# Reading a minibinder interface on a Chlamydia MazG-like protein

The surface in question belongs to an NTP pyrophosphohydrolase MazG-like domain-containing protein from Chlamydia. It combines a hydrophobic patch at the end of one helix with a neighboring stretch of short helices and loops rich in acidic side chains. A 63-residue minibinder lays two helices across it.

Target sequence: MKNINFSQLIELVRKKVTEGVCPWTDSQDFDSILSHIHQECQELREAVHEGHSLEAVTSEAGDVLTLALLLCFKMEFLGMTSIDAIIDESLAKMRRRAPHVFDSSKTISYEEARKAWDLAKLEEKSEK

Starting binder: VDFSGFESDEDLLAFLRRLVQAILASGQGNSPENKALMDAIFRAAGRANRRRRRRRREEEASQ

The two are predicted to dock like this:
């Protein structure tokens, strides 16, 4: 039984982007990768809604995840960002916009959570 | 857009990274010209990757 972790996925996708080992990856541009992500999102929706097998649902979810990572690493390769910066900002955003996630001792309603997210987003814009 | 005339793929990649930074700094990334240029940059970087790998494998085979 193989035990594949998230760090191994990240390293393999980085290798696909940087080492010239994947002709398909090297042929993609910014817009083509986004189009593939959109298509895989539609295929995942279809797999779930049409009752495809658990294996098919798992495969389509993996394609969405892997393509999103692939785009991030292609952007990093060109100096637009880094995977570390992307992750750090995502974590910081969650701390600002969804603090209730970090305190599971409280119950919060959907409307309270939505309002907190929107307010935090507005406050971020006013600090510019 | 034509990215010929570089002495090495490493020089080309360094140039492509600088060009991306200029596009981002301009605030004009949504223009049709800059969208097409960004896509061309991604493709050129991919071609450079494949050339660099081919050269590394050829050098290894000659040793």
């Amino acid at each position: 039984m193989k035990n594949i972790n998230f760090s191994q996925l990240i390293e393999l996708v980085r290798k696909k982007v940087t080492e010239g080992v994947c002709p398909w990856t090297d042929s993609q541009d910014f817009d083509s990768i986004l189009s593939h992500i959109h298509q895989e999102c539609q295929e995942l929706r279809e797999a779930v809604h049409e009752g495809h097998s658990l294996e098919a649902v798992t495969s389509e979810a993996g394609d969405v995840l892997t393509l999103a990572l692939l785009l991030c690493f292609k952007m990093e390769f060109l100096g637009m960002t880094s995977i570390d910066a992307i992750i750090d900002e995502s974590l910081a955003k969650m701390r600002r916009r969804a603090p209730h996630v970090f305190d599971s001792s409280k119950t919060i309603s959907y409307e309270e959570a939505r309002k907190a997210w929107d307010l935090a987003k507005l406050e971020e814009k006013s600090e510019k | 857009v034509d990215f010929s005339g570089f002495e090495s793929d490493e020089d080309l990649l360094a140039f492509l990274r600088r060009l991306v930074q200029a596009i981002l700094a301009s605030g004009q990334g949504n223009s049709p010209e800059n969208k097409a240029l960004m896509d061309a940059i991604f493709r050129a970087a991919g071609r450079a990757n494949r050339r660099r790998r081919r050269r590394r494998r050829e050098e290894e085979a000659s040793q």

All structures and binding outcomes here come from computational prediction, not from experiment. Mutations are always in the binder, and each mutant is made from, and compared with, the best design so far, initially the starting binder.

## 1. F42V/R53K

F42V/R53K sharply lowers predicted binding. On the binder's second helix, F42 nestles among target D29, F30, K74, L78 and M80, while R53 lies against target G20 and V21. The mutant has no reliable placement. Valine probably fills too little of the ring's space, but the two mutations cannot be separated here.

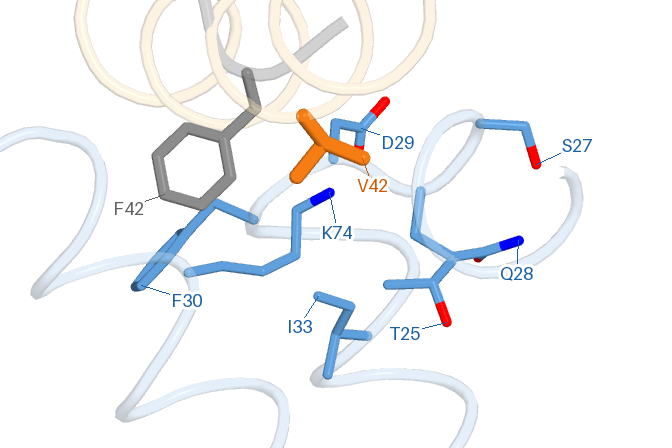
F42V laid onto the earlier pose near target D29, F30 and K74, with the old side chain gray, the new one orange and target residues blue. These views use one predicted model apiece and draw its polar contacts as dashes; a bond that most other predictions lack is treated as absent in the text.

## 2. F42M

When F42M is modeled, the complex is strongly destabilized. The ring's contacts around target F30, L78 and M80 give way to an uncertain pose. Methionine is also hydrophobic, so the site seems to ask for more: probably the flat, rigid shape of phenylalanine.

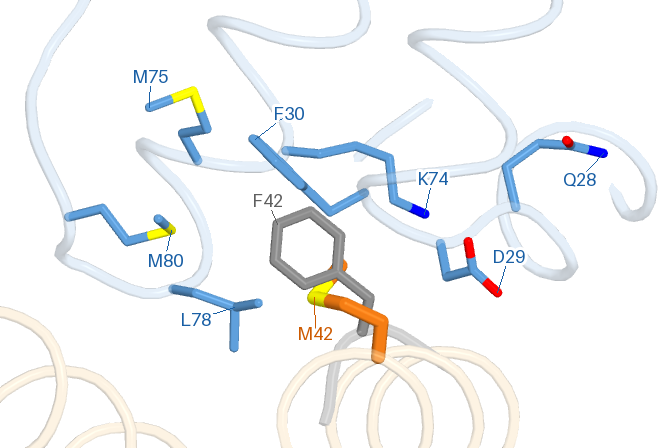
F42M laid onto the earlier pose, among target F30, K74, L78 and M80.

## 3. D11E

Take D11E next: it leaves predicted binding about the same. Neither acid at this first-helix position makes steady contact with the target, and the charge is preserved. The mutation is not kept.

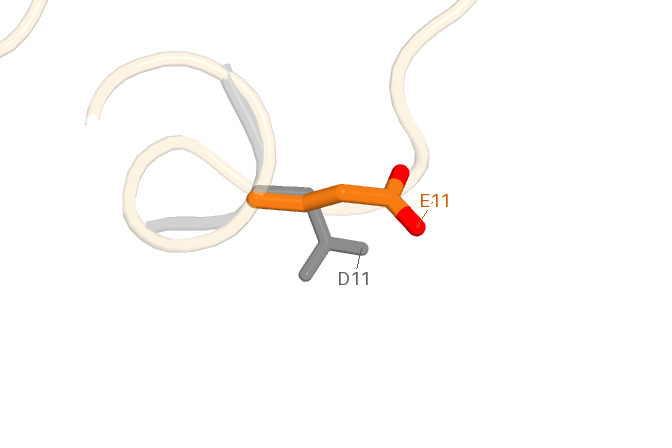
D11E, with no target residue close enough to draw.

## 4. N49F

With N49F, predicted binding falls steeply. Binder N49 hydrogen-bonds to target D26 and the backbone of target V17, and rests against target F77. Phenylalanine can make neither bond and needs more room, which may be why no convincing complex emerges.

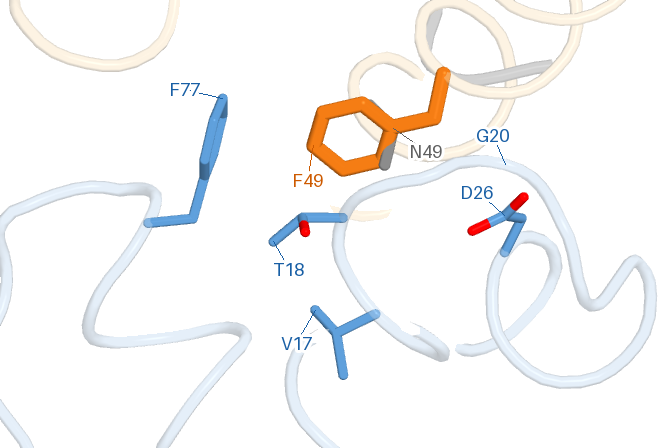
N49F near target V17, D26 and F77.

## 5. F42Y/R43S

Modeling F42Y/R43S gives a much less stable complex, with no dependable pose. Tyrosine adds a hydroxyl to the closely surrounded binder F42 ring, while serine gives up the salt bridge from binder R43 to target D29. Either could be responsible.

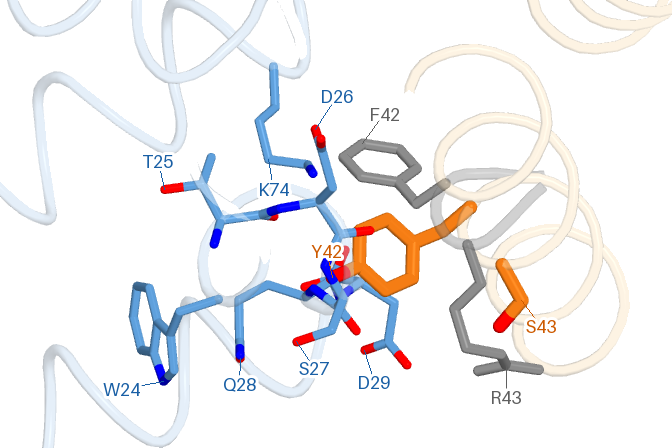
F42Y/R43S laid onto the earlier pose, near target D26, S27, D29 and K74.

## 6. D39I

Consider D39I, which badly hurts predicted binding. Binder D39 sits uncomfortably near the like charges of target D29 and D31, yet hydrogen-bonds to the backbone of target F30 and D31. Isoleucine removes the repulsion but offers no side-chain hydrogen bonds, and the pose becomes uncertain. Those backbone bonds appear to be worth more than the charge relief.

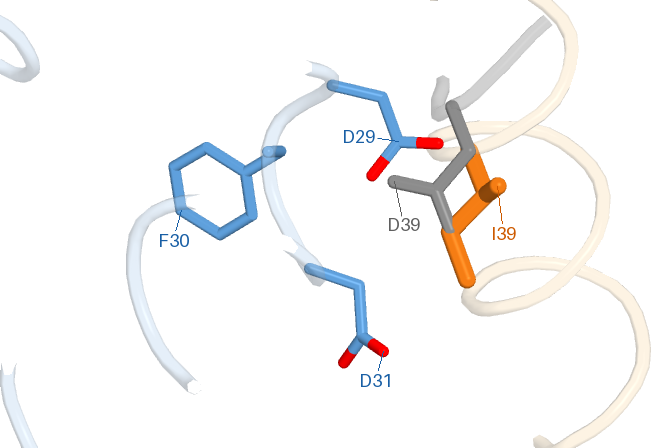
D39I beside target D29, F30 and D31.

## 7. R47H

For R47H, computed binding drops a long way. Binder R47 has no steady target contact, yet the mutant no longer docks convincingly. The contacts do not explain this result.

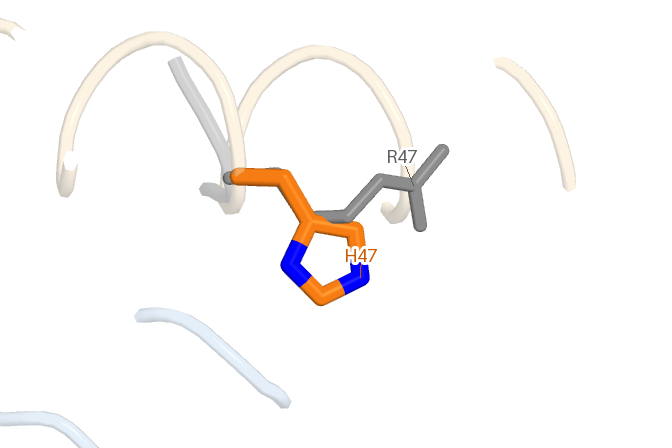
R47H laid onto the earlier pose, with no target residue near enough to show.

## 8. G46Y

When G46Y is modeled, the complex is severely destabilized and has no well-defined arrangement. Binder G46 only grazes target D26. Glycine's contribution is probably the space it leaves, letting the second helix approach more closely than a tyrosine would allow.

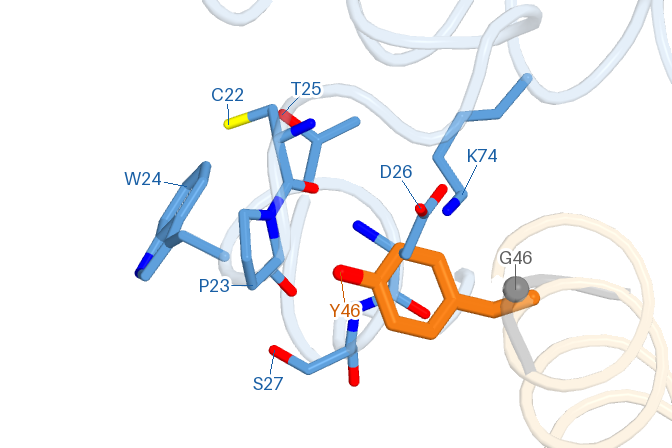
G46Y laid onto the earlier pose, near target P23, D26, S27 and K74.

## 9. L24Q/R50Y

Now L24Q/R50Y: it hurts predicted binding, though less drastically. Binder L24 leans on target M80, and binder R50 lies across target P23 and D26. The mutant, whose placement is doubtful, makes a hydrophobic contact polar and removes a positive charge beside an acid. Both are plausible costs.

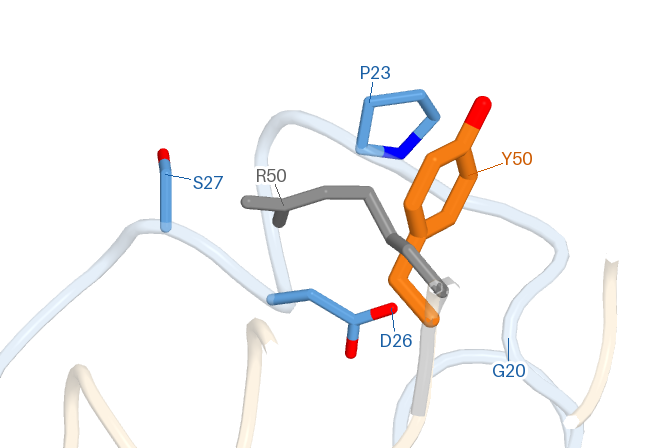
R50Y near target G20, P23, D26 and S27.

## 10. L13I

With L13I, predicted binding stays roughly put. Isoleucine meets target F77 as leucine does, suggesting that this first-helix contact accepts either shape. Elsewhere, binder N49 loses its hydrogen bond to target D26 without evident cost. The best design so far retains leucine.

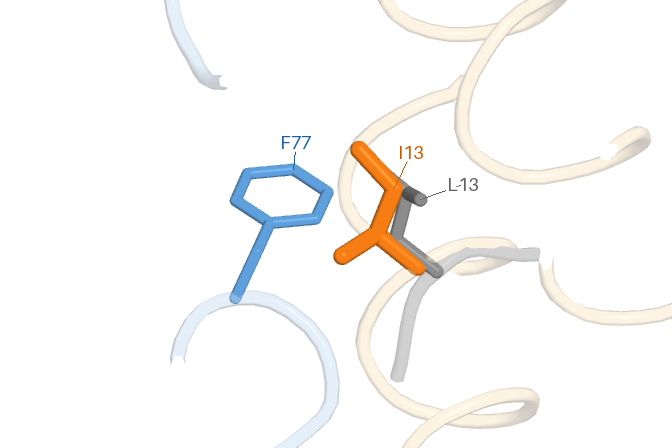
L13I against target F77.

## 11. G46Y/R50K

Modeling G46Y/R50K greatly destabilizes the complex, leaving no trustworthy pose. Lysine preserves the charge of binder R50, which lies by target P23 and D26. But G46Y is already damaging alone, so we learn little about lysine here.

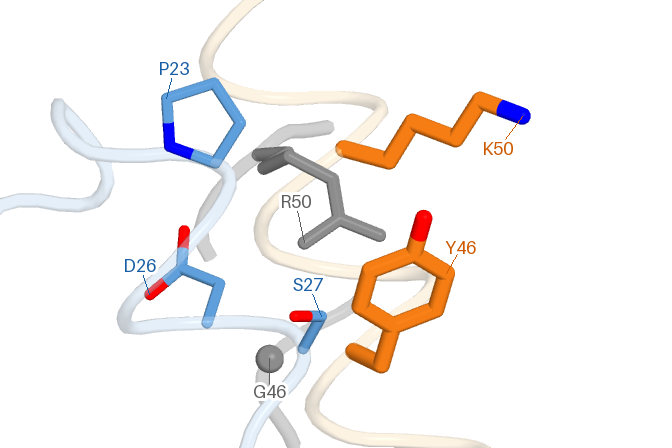
G46Y/R50K near target P23, D26 and S27.

## 12. R43F

Turn to R43F, which does serious harm to predicted binding. Phenylalanine cannot replace the salt bridge to target D29, and the binder finds no settled position. This single mutation suggests that the acidic loop needs its positive partner, a reading that also fits the R43S double mutant.

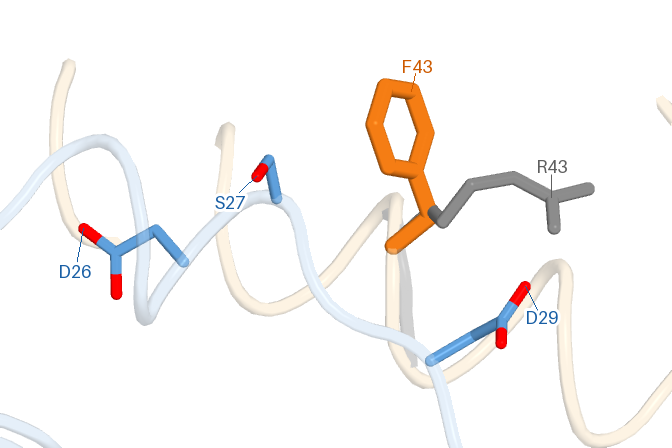
R43F near target D26, S27 and D29.

## 13. G46V/R56Y

For G46V/R56Y, predicted binding goes far down, with no credible docking. Valine adds branched bulk where binder G46 brushes target D26, and tyrosine replaces the arginine that hydrogen-bonds to the backbone of target E19. Crowding would agree with G46Y, although neither mutation is tested alone.

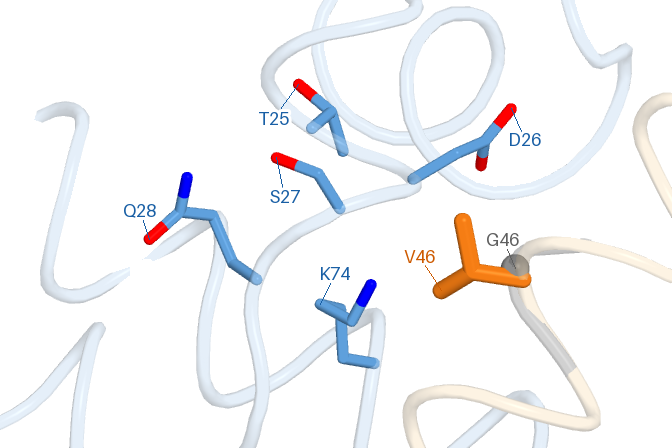
G46V laid onto the earlier pose, near target T25, D26, S27 and K74.

## 14. N49D

When N49D is modeled, the complex is heavily destabilized and its geometry unresolved. Aspartate is nearly the shape of asparagine, but cannot donate hydrogen bonds to target V17's backbone or to target D26, and brings a like charge toward the latter. Together with N49F, this suggests a need for a compact hydrogen-bond donor.

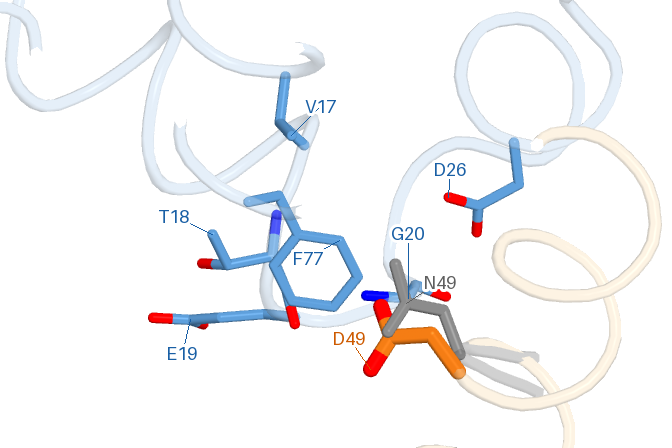
N49D laid onto the earlier pose, near target V17, D26 and F77.

## 15. D39N

Consider D39N, which helps predicted binding. Asparagine keeps the packing against target D29 and D31 and the hydrogen bonds to the backbone of target F30 and D31. It also sheds the negative charge and gains a hydrogen bond to the side chain of target D31. Unlike isoleucine, then, it seems to relieve the repulsion while preserving the polar anchor. This becomes the best design so far.

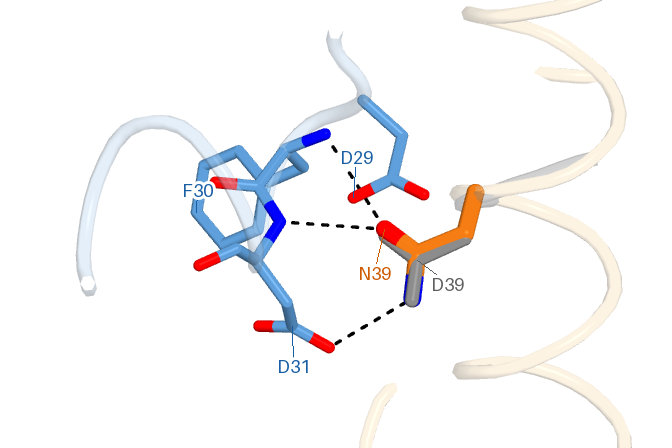
D39N beside target D29, F30 and D31.

## 16. N39T/G46R

With N39T/G46R, computed binding falls steeply, and the pose is no longer reliable. Threonine may be too short to reproduce the amide's bonds to target F30 and D31. Arginine at binder position 46 might suit target D26 in charge, but like tyrosine and valine it adds bulk. The blame cannot be divided, and N39 stays.

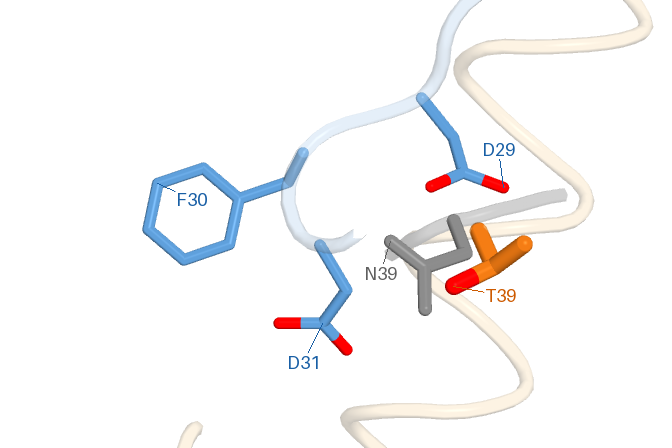
N39T laid onto the earlier pose, beside target D29, F30 and D31.

## 17. L19R/V20A

When L19R/V20A is modeled, the complex is stabilized. On the binder's first helix, position 19 makes no steady target contact as either residue, and A20 touches target M80 as valine did. Binder Q21 now packs against target G79 instead of hydrogen-bonding to its backbone, and binder R56 loses its bond to the backbone of target E19.

These contacts offer no clear reason for the gain. Alanine may let the helix settle differently, or arginine may complement the acidic surface from a distance. Both mutations join D39N in the best design so far.

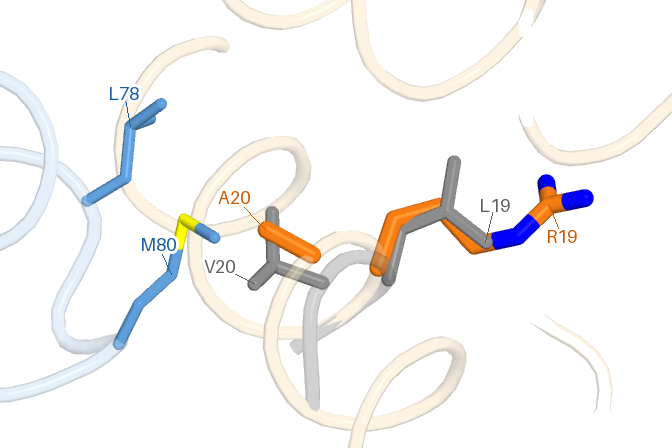
L19R/V20A, with target L78 and M80.

## 18. L13I/F42M

Take L13I/F42M: it hurts predicted binding. Binder I13 still meets target F77, and binder M42 reaches target D29, F30, K74 and L78 but misses M80. Binder A20 gains contact with target L78 and binder Q21 bonds to that residue's backbone, while binder N49 again loses its bond to target D26. The earlier single mutants point to methionine as the likelier cause, although the complex holds together in this background. Neither mutation is kept.

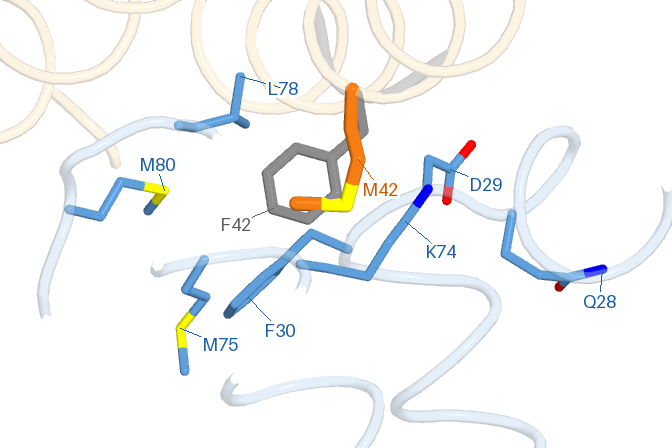
F42M among target D29, F30, K74, L78 and M80.

## What this target wants

The best design overall is L19R/V20A/D39N. It has a confidently modeled interface and is predicted to bind far better than the start.

Final binder: VDFSGFESDEDLLAFLRRRAQAILASGQGNSPENKALMNAIFRAAGRANRRRRRRRREEEASQ

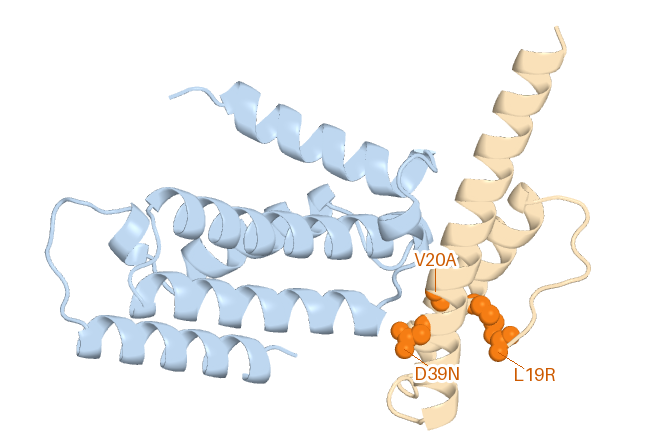
The whole final complex, with the target pale blue, the binder pale orange and side chains that differ from the start as orange spheres.

At the hydrophobic patch, the predictions favor phenylalanine at binder position 42, reaching from target F30 to L78 and M80. Around it, binder L13 and A45 cover target F77, I41 covers target L78, and A20, L24 and M38 cover target M80. Position 13 also accepts isoleucine, while A20 is supported only in combination with R19.

Along the acidic stretch, the predictions favor asparagine at binder positions 39 and 49 for hydrogen bonding, arginine at 43 to pair with target D29, and glycine at 46, apparently for clearance. Binder R47 is worth retaining despite its unexplained role. Binder R50 and R53 also contact the target but are changed only in double mutants, so their requirements are less certain.

The predictions argue against negative charge facing target D26, D29 or D31, hydrophobic replacements for the polar anchors, bulk at binder position 46, and trading away the phenylalanine ring at 42.